The target is a TNFR-Cys domain-containing protein from Fundulus heteroclitus.

Target sequence: DDRLLFLLLSVRSWLAHGITAPPTYEHTDPLTGRTVQCDRCPPGTFLRASCSSVTKSDCAPCPKGSFTELWNYIGQCLRCGICGRNQVVKKECSADSDRQCECIQGYFYRQDYDMCVRHSECPSGYGVLTRGTTTHLNPQSISSH

Starting minibinder: DDDDDDDDDDDDDEEAAIRYIRQQLRALLRIARRNGRGRQQRRIIRQIEQFLRELEDPGMDYEEAKRFFDYFVERFVEYLKSQ

Co-folded model of the target and the binder:
Amino acid sequence: DDRLLFLLLSVRSWLAHGITAPPTYEHTDPLTGRTVQCDRCPPGTFLRASCSSVTKSDCAPCPKGSFTELWNYIGQCLRCGICGRNQVVKKECSADSDRQCECIQGYFYRQDYDMCVRHSECPSGYGVLTRGTTTHLNPQSISSH
Amino acid sequence: DDDDDDDDDDDDDEEAAIRYIRQQLRALLRIARRNGRGRQQRRIIRQIEQFLRELEDPGMDYEEAKRFFDYFVERFVEYLKSQ
């Protein structure tokens, strides 16, 4: 169908532009039906209004808590990510960069669990020996010799 | 009754296009999850997962979904180049 073909062609056009950020995007003025090339918005901003034959793209700064990392023409910024379990913030979110997280000391990220786990506890990763309090309920022998 | 030259039923096409976008983003996630390790991989995975959740909103505007899809494809190619 024409819509599906259009989407496939959009992906192919994007791949052809992959060597540098594309400088423009194509906009069809809904009132006149004419197609113009509009400037993309720089990182840290988003497209508030498309250009016309007589006006420039209106790029607005991302609101707090949101960002864009690429030249773009999206109509709103992406929400900043939140660090997950056993992670701390390495770099806070800014208008042009998502929040960066890292595992806390002694942990590393396991994709199959989608979480940071302690180096010594794979795949159970569930530490019944936590904290070193008397509330341990560990029947498990950990001595592999 | 049905005439492809004169009639364009955009409602069904738009739903199919959003399904296609979802499928493609899931394929990008599979590739990122299998190939690579580190901070950049986790960042793009998290960003795409967040957008997939937003695509489940029944009020998602199709035109905006297309613009975000283009953004994430470009983001993904930049990720691949950084590997």

All structures and binding effects described here come from prediction, not measurement.

## Variant 1

Weaker or stronger: the binder with Q47I, Q50L and F68Y?

Prediction: Weaker.

On binder helix 2, isoleucine cannot keep Q47's hydrogen bond to target D98, and L50 only grazes the target. On helix 3, Y68 still packs against target I74 and L78 and bonds to the Q76 backbone. The pose shifts, and binder F72 leaves target L78. The starting binder remains the working design.

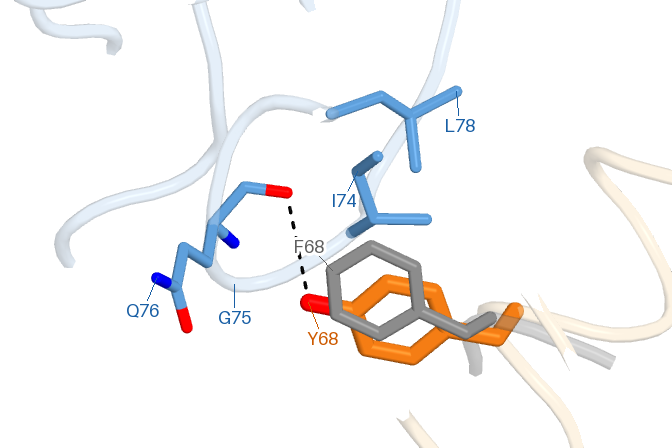
F68Y near target I74, Q76 and L78, with the old side chain gray, the new one orange and target residues blue. The close-ups each come from a single predicted structure, whose polar contacts are dashed; the text follows the consensus of the predictions, so the two can differ.

## Variant 2

What's the binding verdict on A17G with R75W?

Prediction: Unfavorable, with weaker binding.

Position 17, on binder helix 1, makes no steady contact either way. On helix 3, tryptophan packs against target L70 and L78 but gives up R75's salt bridge to target E69. The lost charge pair may matter, as may glycine's tendency to loosen a helix.

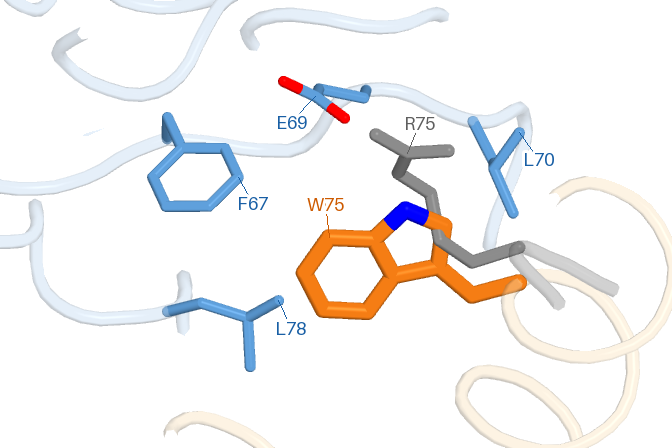
R75W near target E69, L70 and L78.

## Variant 3

Is the variant with R46F, F72L and E74H a gain or a loss for binding?

Prediction: Seemingly a large loss.

Beforehand, R46 on binder helix 2 has no steady partner. On helix 3, F72 rests on target L78, while E74 lies against target W14 and forms a salt bridge with R40. Histidine lacks that negative charge, but the variant cannot be placed reliably on the target, so its contacts offer no explanation.

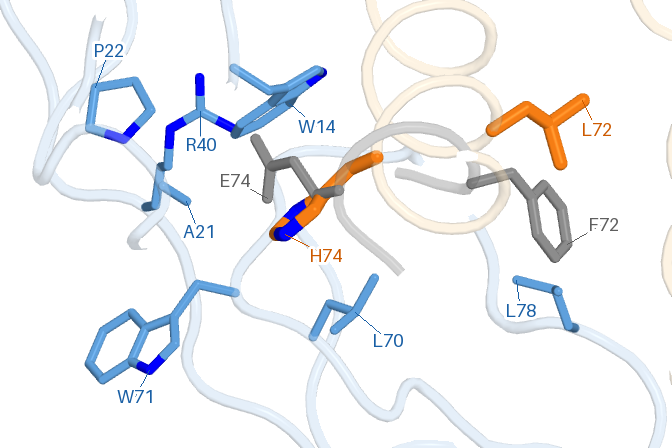
E74H and F72L near target W14, R40 and L78.

## Variant 4

How would you summarise the binding consequence of D13S, F68G and F69Y?

Prediction: Reduced binding.

Binder positions 13 (helix 1) and 69 (helix 3) have no steady contacts before or after. Glycine removes the ring that covered target I74, Q76 and L78, plausibly leaving a greasy patch bare. The binder shifts and finds new contacts at target L15, S50 and Q111, apparently too little to compensate.

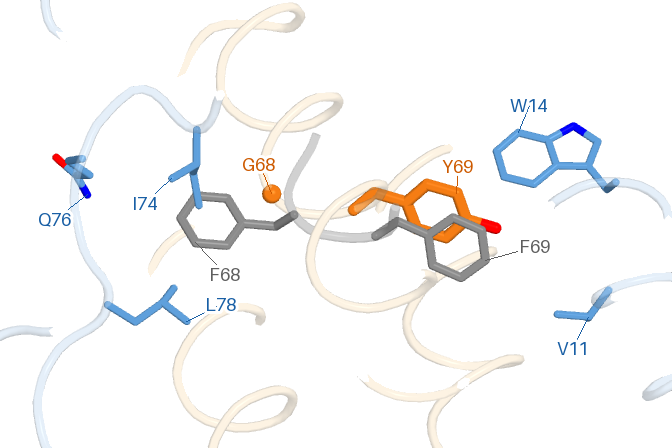
F68G and F69Y near target I74, Q76 and L78.

## Variant 5

Which bin fits A17K with F72Q: stronger binder, weaker binder or no change?

Prediction: Stronger binder.

K17 makes no steady contact, and Q72 only brushes target L78, where phenylalanine packed. The benefit may come from the shifted pose. Binder R39 leaves the like-charged target K90 for Y109, while binder R43 trades its salt bridge with target E69 for one with D98 and bonds to the R79 backbone. Both mutations enter the working design.

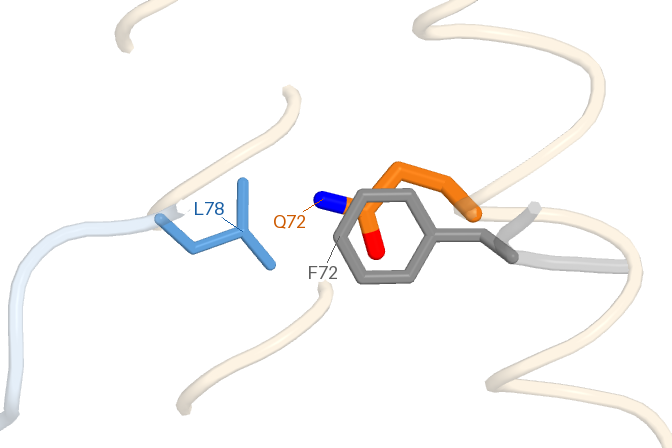
F72Q near target L78.

## Variant 6

Weaker or stronger: the binder with R42I and K81E?

Prediction: Neither.

On binder helix 2, I42 still packs against target D114 but loses arginine's hydrogen bond to the Q111 backbone. Near the end of helix 3, the charge reversal gives E81 a salt bridge to target R12. Loss and gain may cancel, and neither mutation is kept.

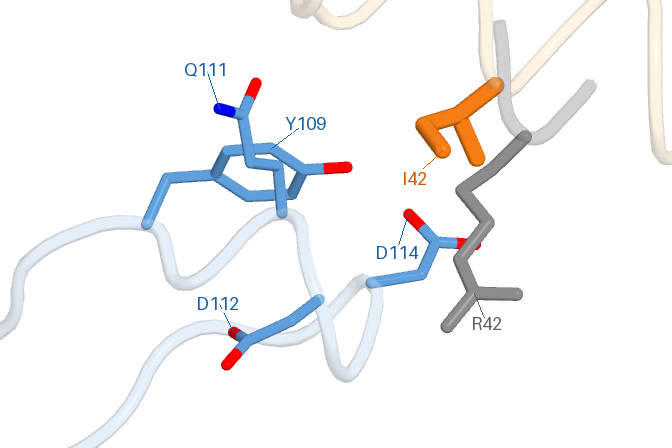
R42I near target Q111 and D114.

## Variant 7

What's the binding verdict on F68Y with D70A?

Prediction: Unfavorable, as binding weakens.

On binder helix 3, Y68 packs against target I74 and Q76 and again bonds to the Q76 backbone. Alanine cannot keep D70's hydrogen bond to target Y73. The pose shifts, parting binder R67 from target S50 and binder R75 from target L70. Both tyrosine variants fare worse, though neither isolates F68Y.

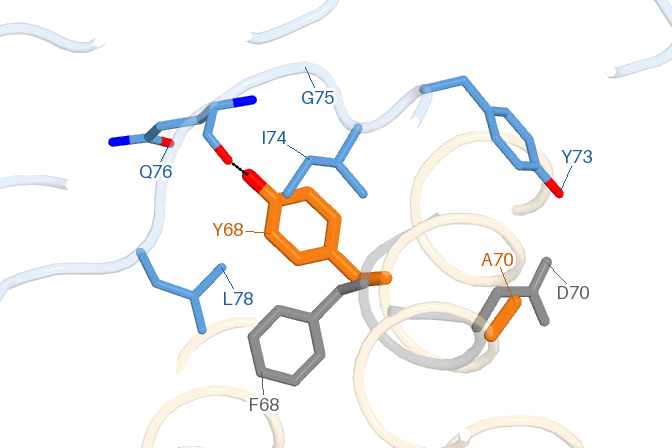
F68Y and D70A near target Y73, I74 and Q76.

## Variant 8

In your view, is F69E with D70E a gain or a loss?

Prediction: Seemingly a wash.

Binder position 69 still has no steady partner. Its neighbour E70 packs less against target Y73 but preserves the hydrogen bond, suggesting that either acidic side chain can serve here. The working design is unchanged.

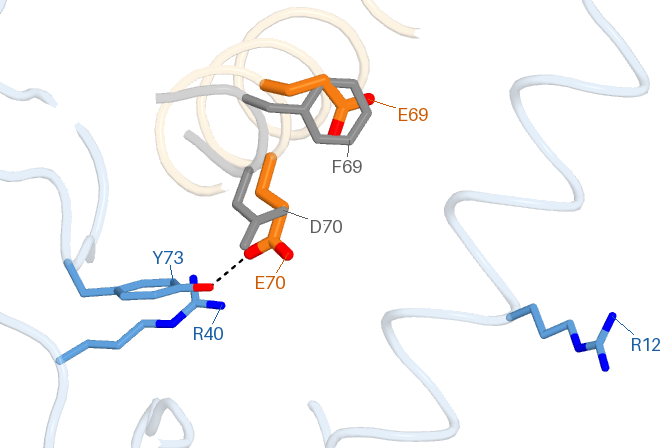
D70E and F69E near target R12, R40 and Y73.

## Variant 9

What is the binding consequence of Q47H, Q50E and F68M?

Prediction: Enhanced binding.

On binder helix 2, Q47 only skims the target in the working design. H47 packs against target F67 and L78 and bonds to the R79 backbone, a role suited to a ring with polar nitrogens. E50 comes lightly against the positive target R79. On helix 3, flexible M68 settles onto target I74 and L78, which phenylalanine was only grazing.

Binder R42 also gains a salt bridge to target D114, and binder E54 a hydrogen bond to target Q76. The credit cannot be divided, and all three mutations join the working design.

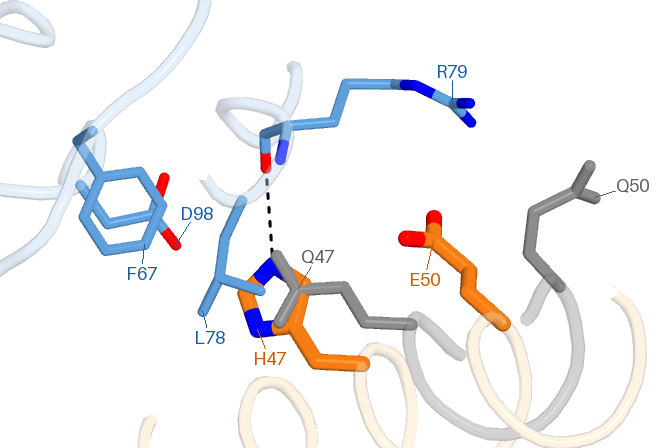
Q47H and Q50E near target F67, L78 and R79.

## Variant 10

Where does R39Q with R75M belong: stronger binder, weaker binder or no change?

Prediction: No change.

On binder helix 2, Q39 exchanges arginine's packing on target Y109 for a hydrogen bond to Q87 and packing on C101 and E102. M75 keeps contact with target L78 but loses L70 and the E69 salt bridge. Binder R43 pairs with target E69 instead, perhaps softening the loss. Neither mutation is adopted here.

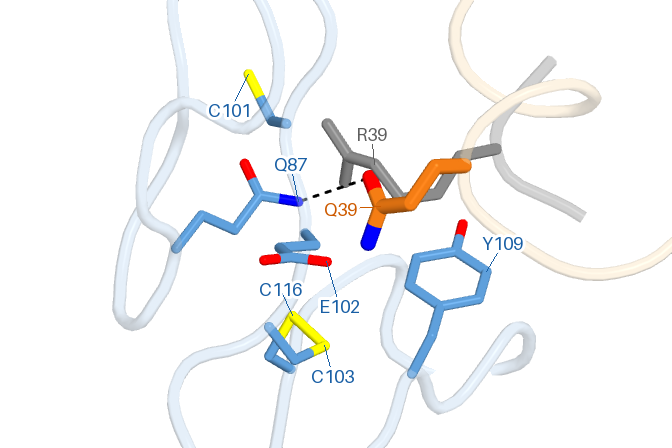
R39Q near target Q87, C101, E102 and Y109.

## Variant 11

Weaker or stronger: the binder with I31V and E78I?

Prediction: Neither.

On binder helix 1, the smaller V31 touches target L4 in place of L7 and L8. On helix 3, I78 packs against target L70 as glutamate did. The backbone of binder G38 loses its bond to target Q111, but similar packing may explain the even result. The working design stands.

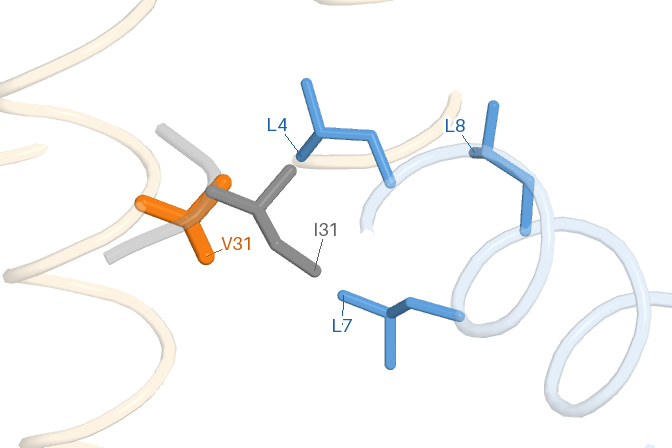
I31V near target L4, L7 and L8.

## Variant 12

What's the binding verdict on A27L with E54H?

Prediction: Unfavorable, with weaker binding.

Position 27, on binder helix 1, has no steady contact in either form. On helix 2, histidine fails to keep E54's hydrogen bond to target Q76, whose amide suits a carboxylate partner. The pose shifts, separating binder G38 from target Q111 and binder M68 from target L78.

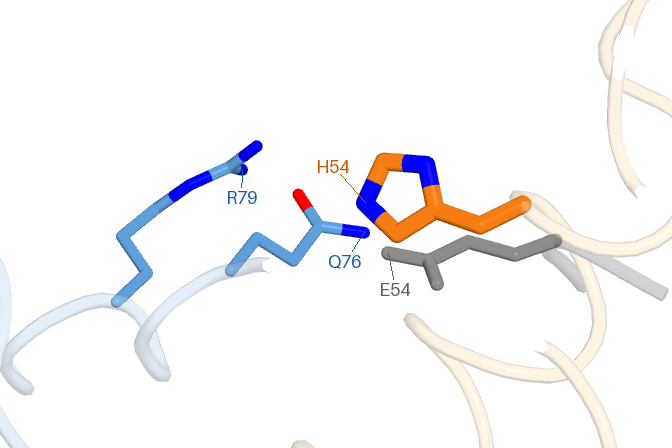
E54H near target Q76 and R79.

## Variant 13

Would you call L28E, I31V and R37Q together a gain or a loss?

Prediction: Seemingly a heavy loss.

V31 leaves target L7 and L8, and Q37, in a binder loop, loses a light touch on target Q111. As the pose shifts, binder G38 and Q41 release target Q111, and binder R39 leaves target Y109. I31V was tolerated earlier, so suspicion falls on its companions. Position 28 has no steady target contact, but a charge there might disturb the binder's own helix packing.

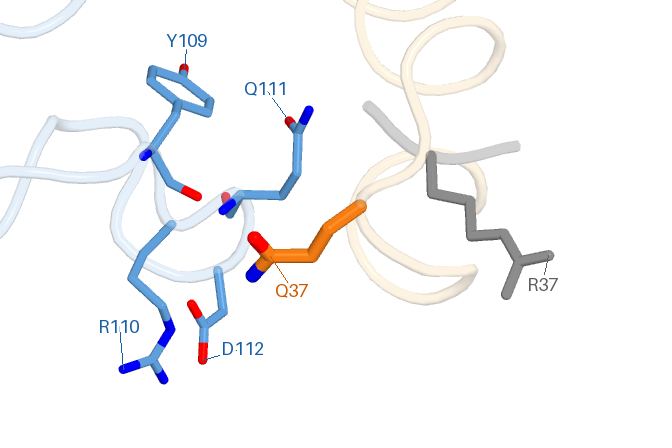
R37Q near target Y109 and Q111, with the old binder laid onto the new pose.

## Variant 14

How would you sum up the effect of H47M with R75Y?

Prediction: Greatly reduced binding.

M47 merely brushes target L78, losing histidine's packing on target F67 and its bond to the R79 backbone. Y75 reaches target E69 with a hydrogen bond in place of a salt bridge, and leaves L78. Binder R42 also loses its salt bridge to target D114. Weakening helices 2 and 3 together may explain the size of the drop.

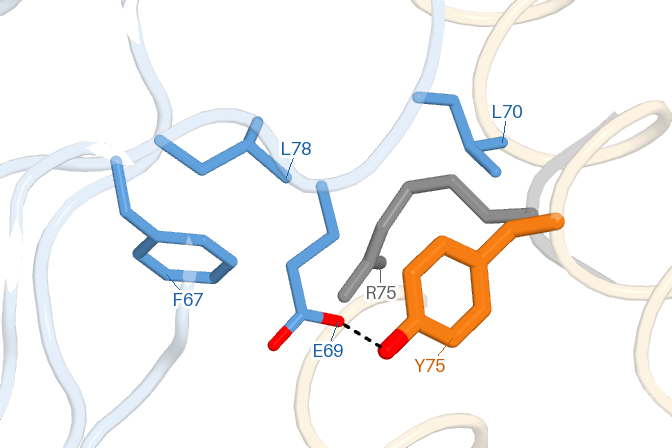
R75Y near target E69, L70 and L78.

## Variant 15

Which bin fits E50T, R67K and E74Q: stronger binder, weaker binder or no change?

Prediction: Weaker binder.

T50 loses the light contact with target R79, while K67 on binder helix 3 preserves packing on target Y73 and I74. Neutral Q74 gives up the salt bridge to target R40, instead packing on A21 and L70 and bonding to the W71 backbone. The pose shifts, and contacts with target F67, Y109 and Q111 are lost, so the cost may be spread widely.

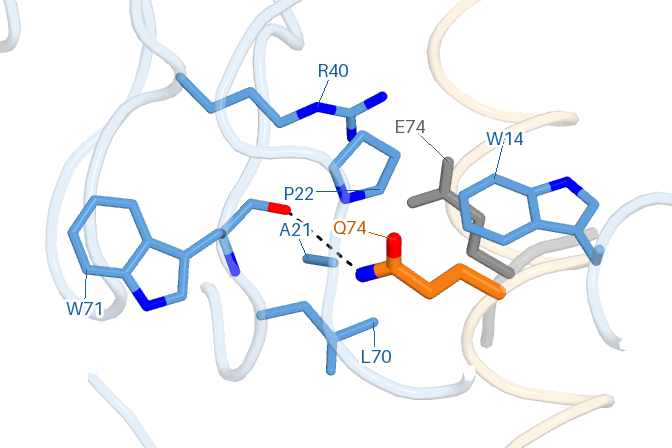
E74Q near target A21, R40, L70 and W71.

## Variant 16

Weaker or stronger: the binder with Y20F and E74M?

Prediction: Neither.

On binder helix 1, F20 gains packing on target F6. M74 loses the salt bridge to target R40 but lies against W14 and L70, greasy partners that suit methionine. The charge pair thus seems replaceable when nonpolar contacts make up for it. Neither mutation is kept.

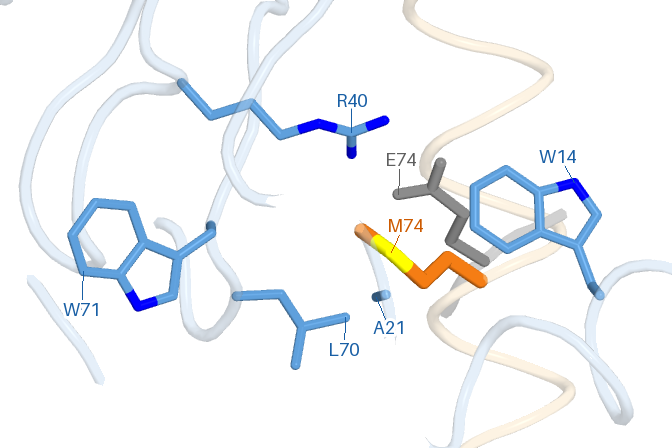
E74M near target W14, R40 and L70.

## Variant 17

What's the binding verdict on L28F with R75N?

Prediction: Unfavorable, as binding weakens.

Binder position 28 still makes no steady contact. Short, neutral N75 only grazes target L70, losing arginine's packing and its salt bridge to target E69. Binder R43 again takes over that bridge, but contacts with target R79, Y109 and Q111 slip. Reach may matter at position 75 as well as charge.

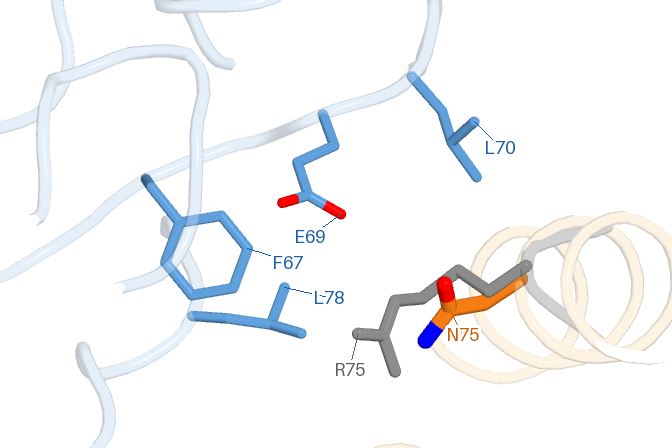
R75N near target E69, L70 and L78.

## Variant 18

Is R39Q with F51L a gain or a loss for binding?

Prediction: Seemingly a gain.

Q39 again hydrogen-bonds to target Q87, this time keeping the packing on Y109. Position 51, also on binder helix 2, has no steady contact, and binder M68 moves from target L78 toward Q76. Unlike the earlier R39Q variant, this one retains R75, which may let the new bond pay off, though L51 could help indirectly. Both mutations enter the working design.

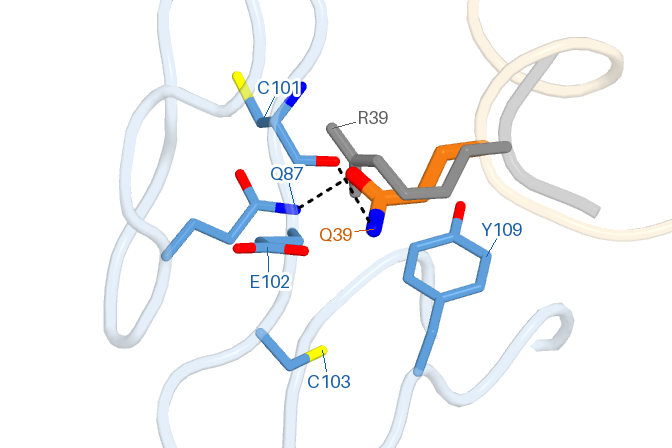
R39Q near target Q87 and Y109.

## What the predictions favor

The best design carries A17K, R39Q, Q47H, Q50E, F51L, F68M and F72Q. It has a confidently modelled interface and is predicted to bind far better than the starting binder.

Final sequence: DDDDDDDDDDDDDEEAKIRYIRQQLRALLRIARRNGRGQQQRRIIRHIEELLRELEDPGMDYEEAKRMFDYQVERFVEYLKSQ

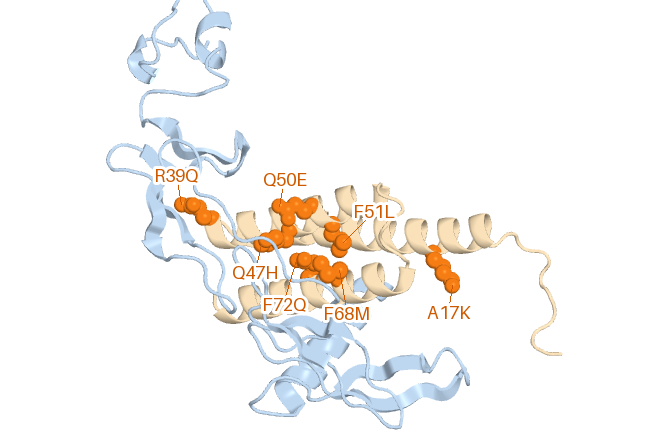
The whole final complex, with the target pale blue, the binder pale orange and side chains that differ from the start as orange spheres.

Along binder helix 2, the predictions favor polar side chains with matched partners: Q39 for target Q87 and Y109, R42 for target D114, R43 for target D98, and E54 for target Q76. Histidine at 47 both packs on target F67 and L78 and bonds to the R79 backbone. Binder G38 and Q41 hold target Q111.

Along helix 3, they favor covering the target's loop from E69 to L78. Binder Y71, never mutated, packs on target L70, N72, I74 and L78 and bonds to E69. Binder R67 lies against target Y73 and I74, with flexible, nonpolar M68 beside it. Position 70 suits an acid that bonds to target Y73. Position 74 takes glutamate for target R40, or methionine for target W14 and L70. Position 75 suits arginine, long enough to pack and charged to pair with target E69.

Because every variant combines mutations, the warnings are inferences. The predictions disfavor isoleucine or methionine at binder position 47, tyrosine or glycine at 68, alanine at 70, histidine at 54 or 74, glutamine at 74, aromatics or asparagine at 75, and replacing L28. Above all, they favor keeping both helices seated, since a new local contact often comes with losses elsewhere.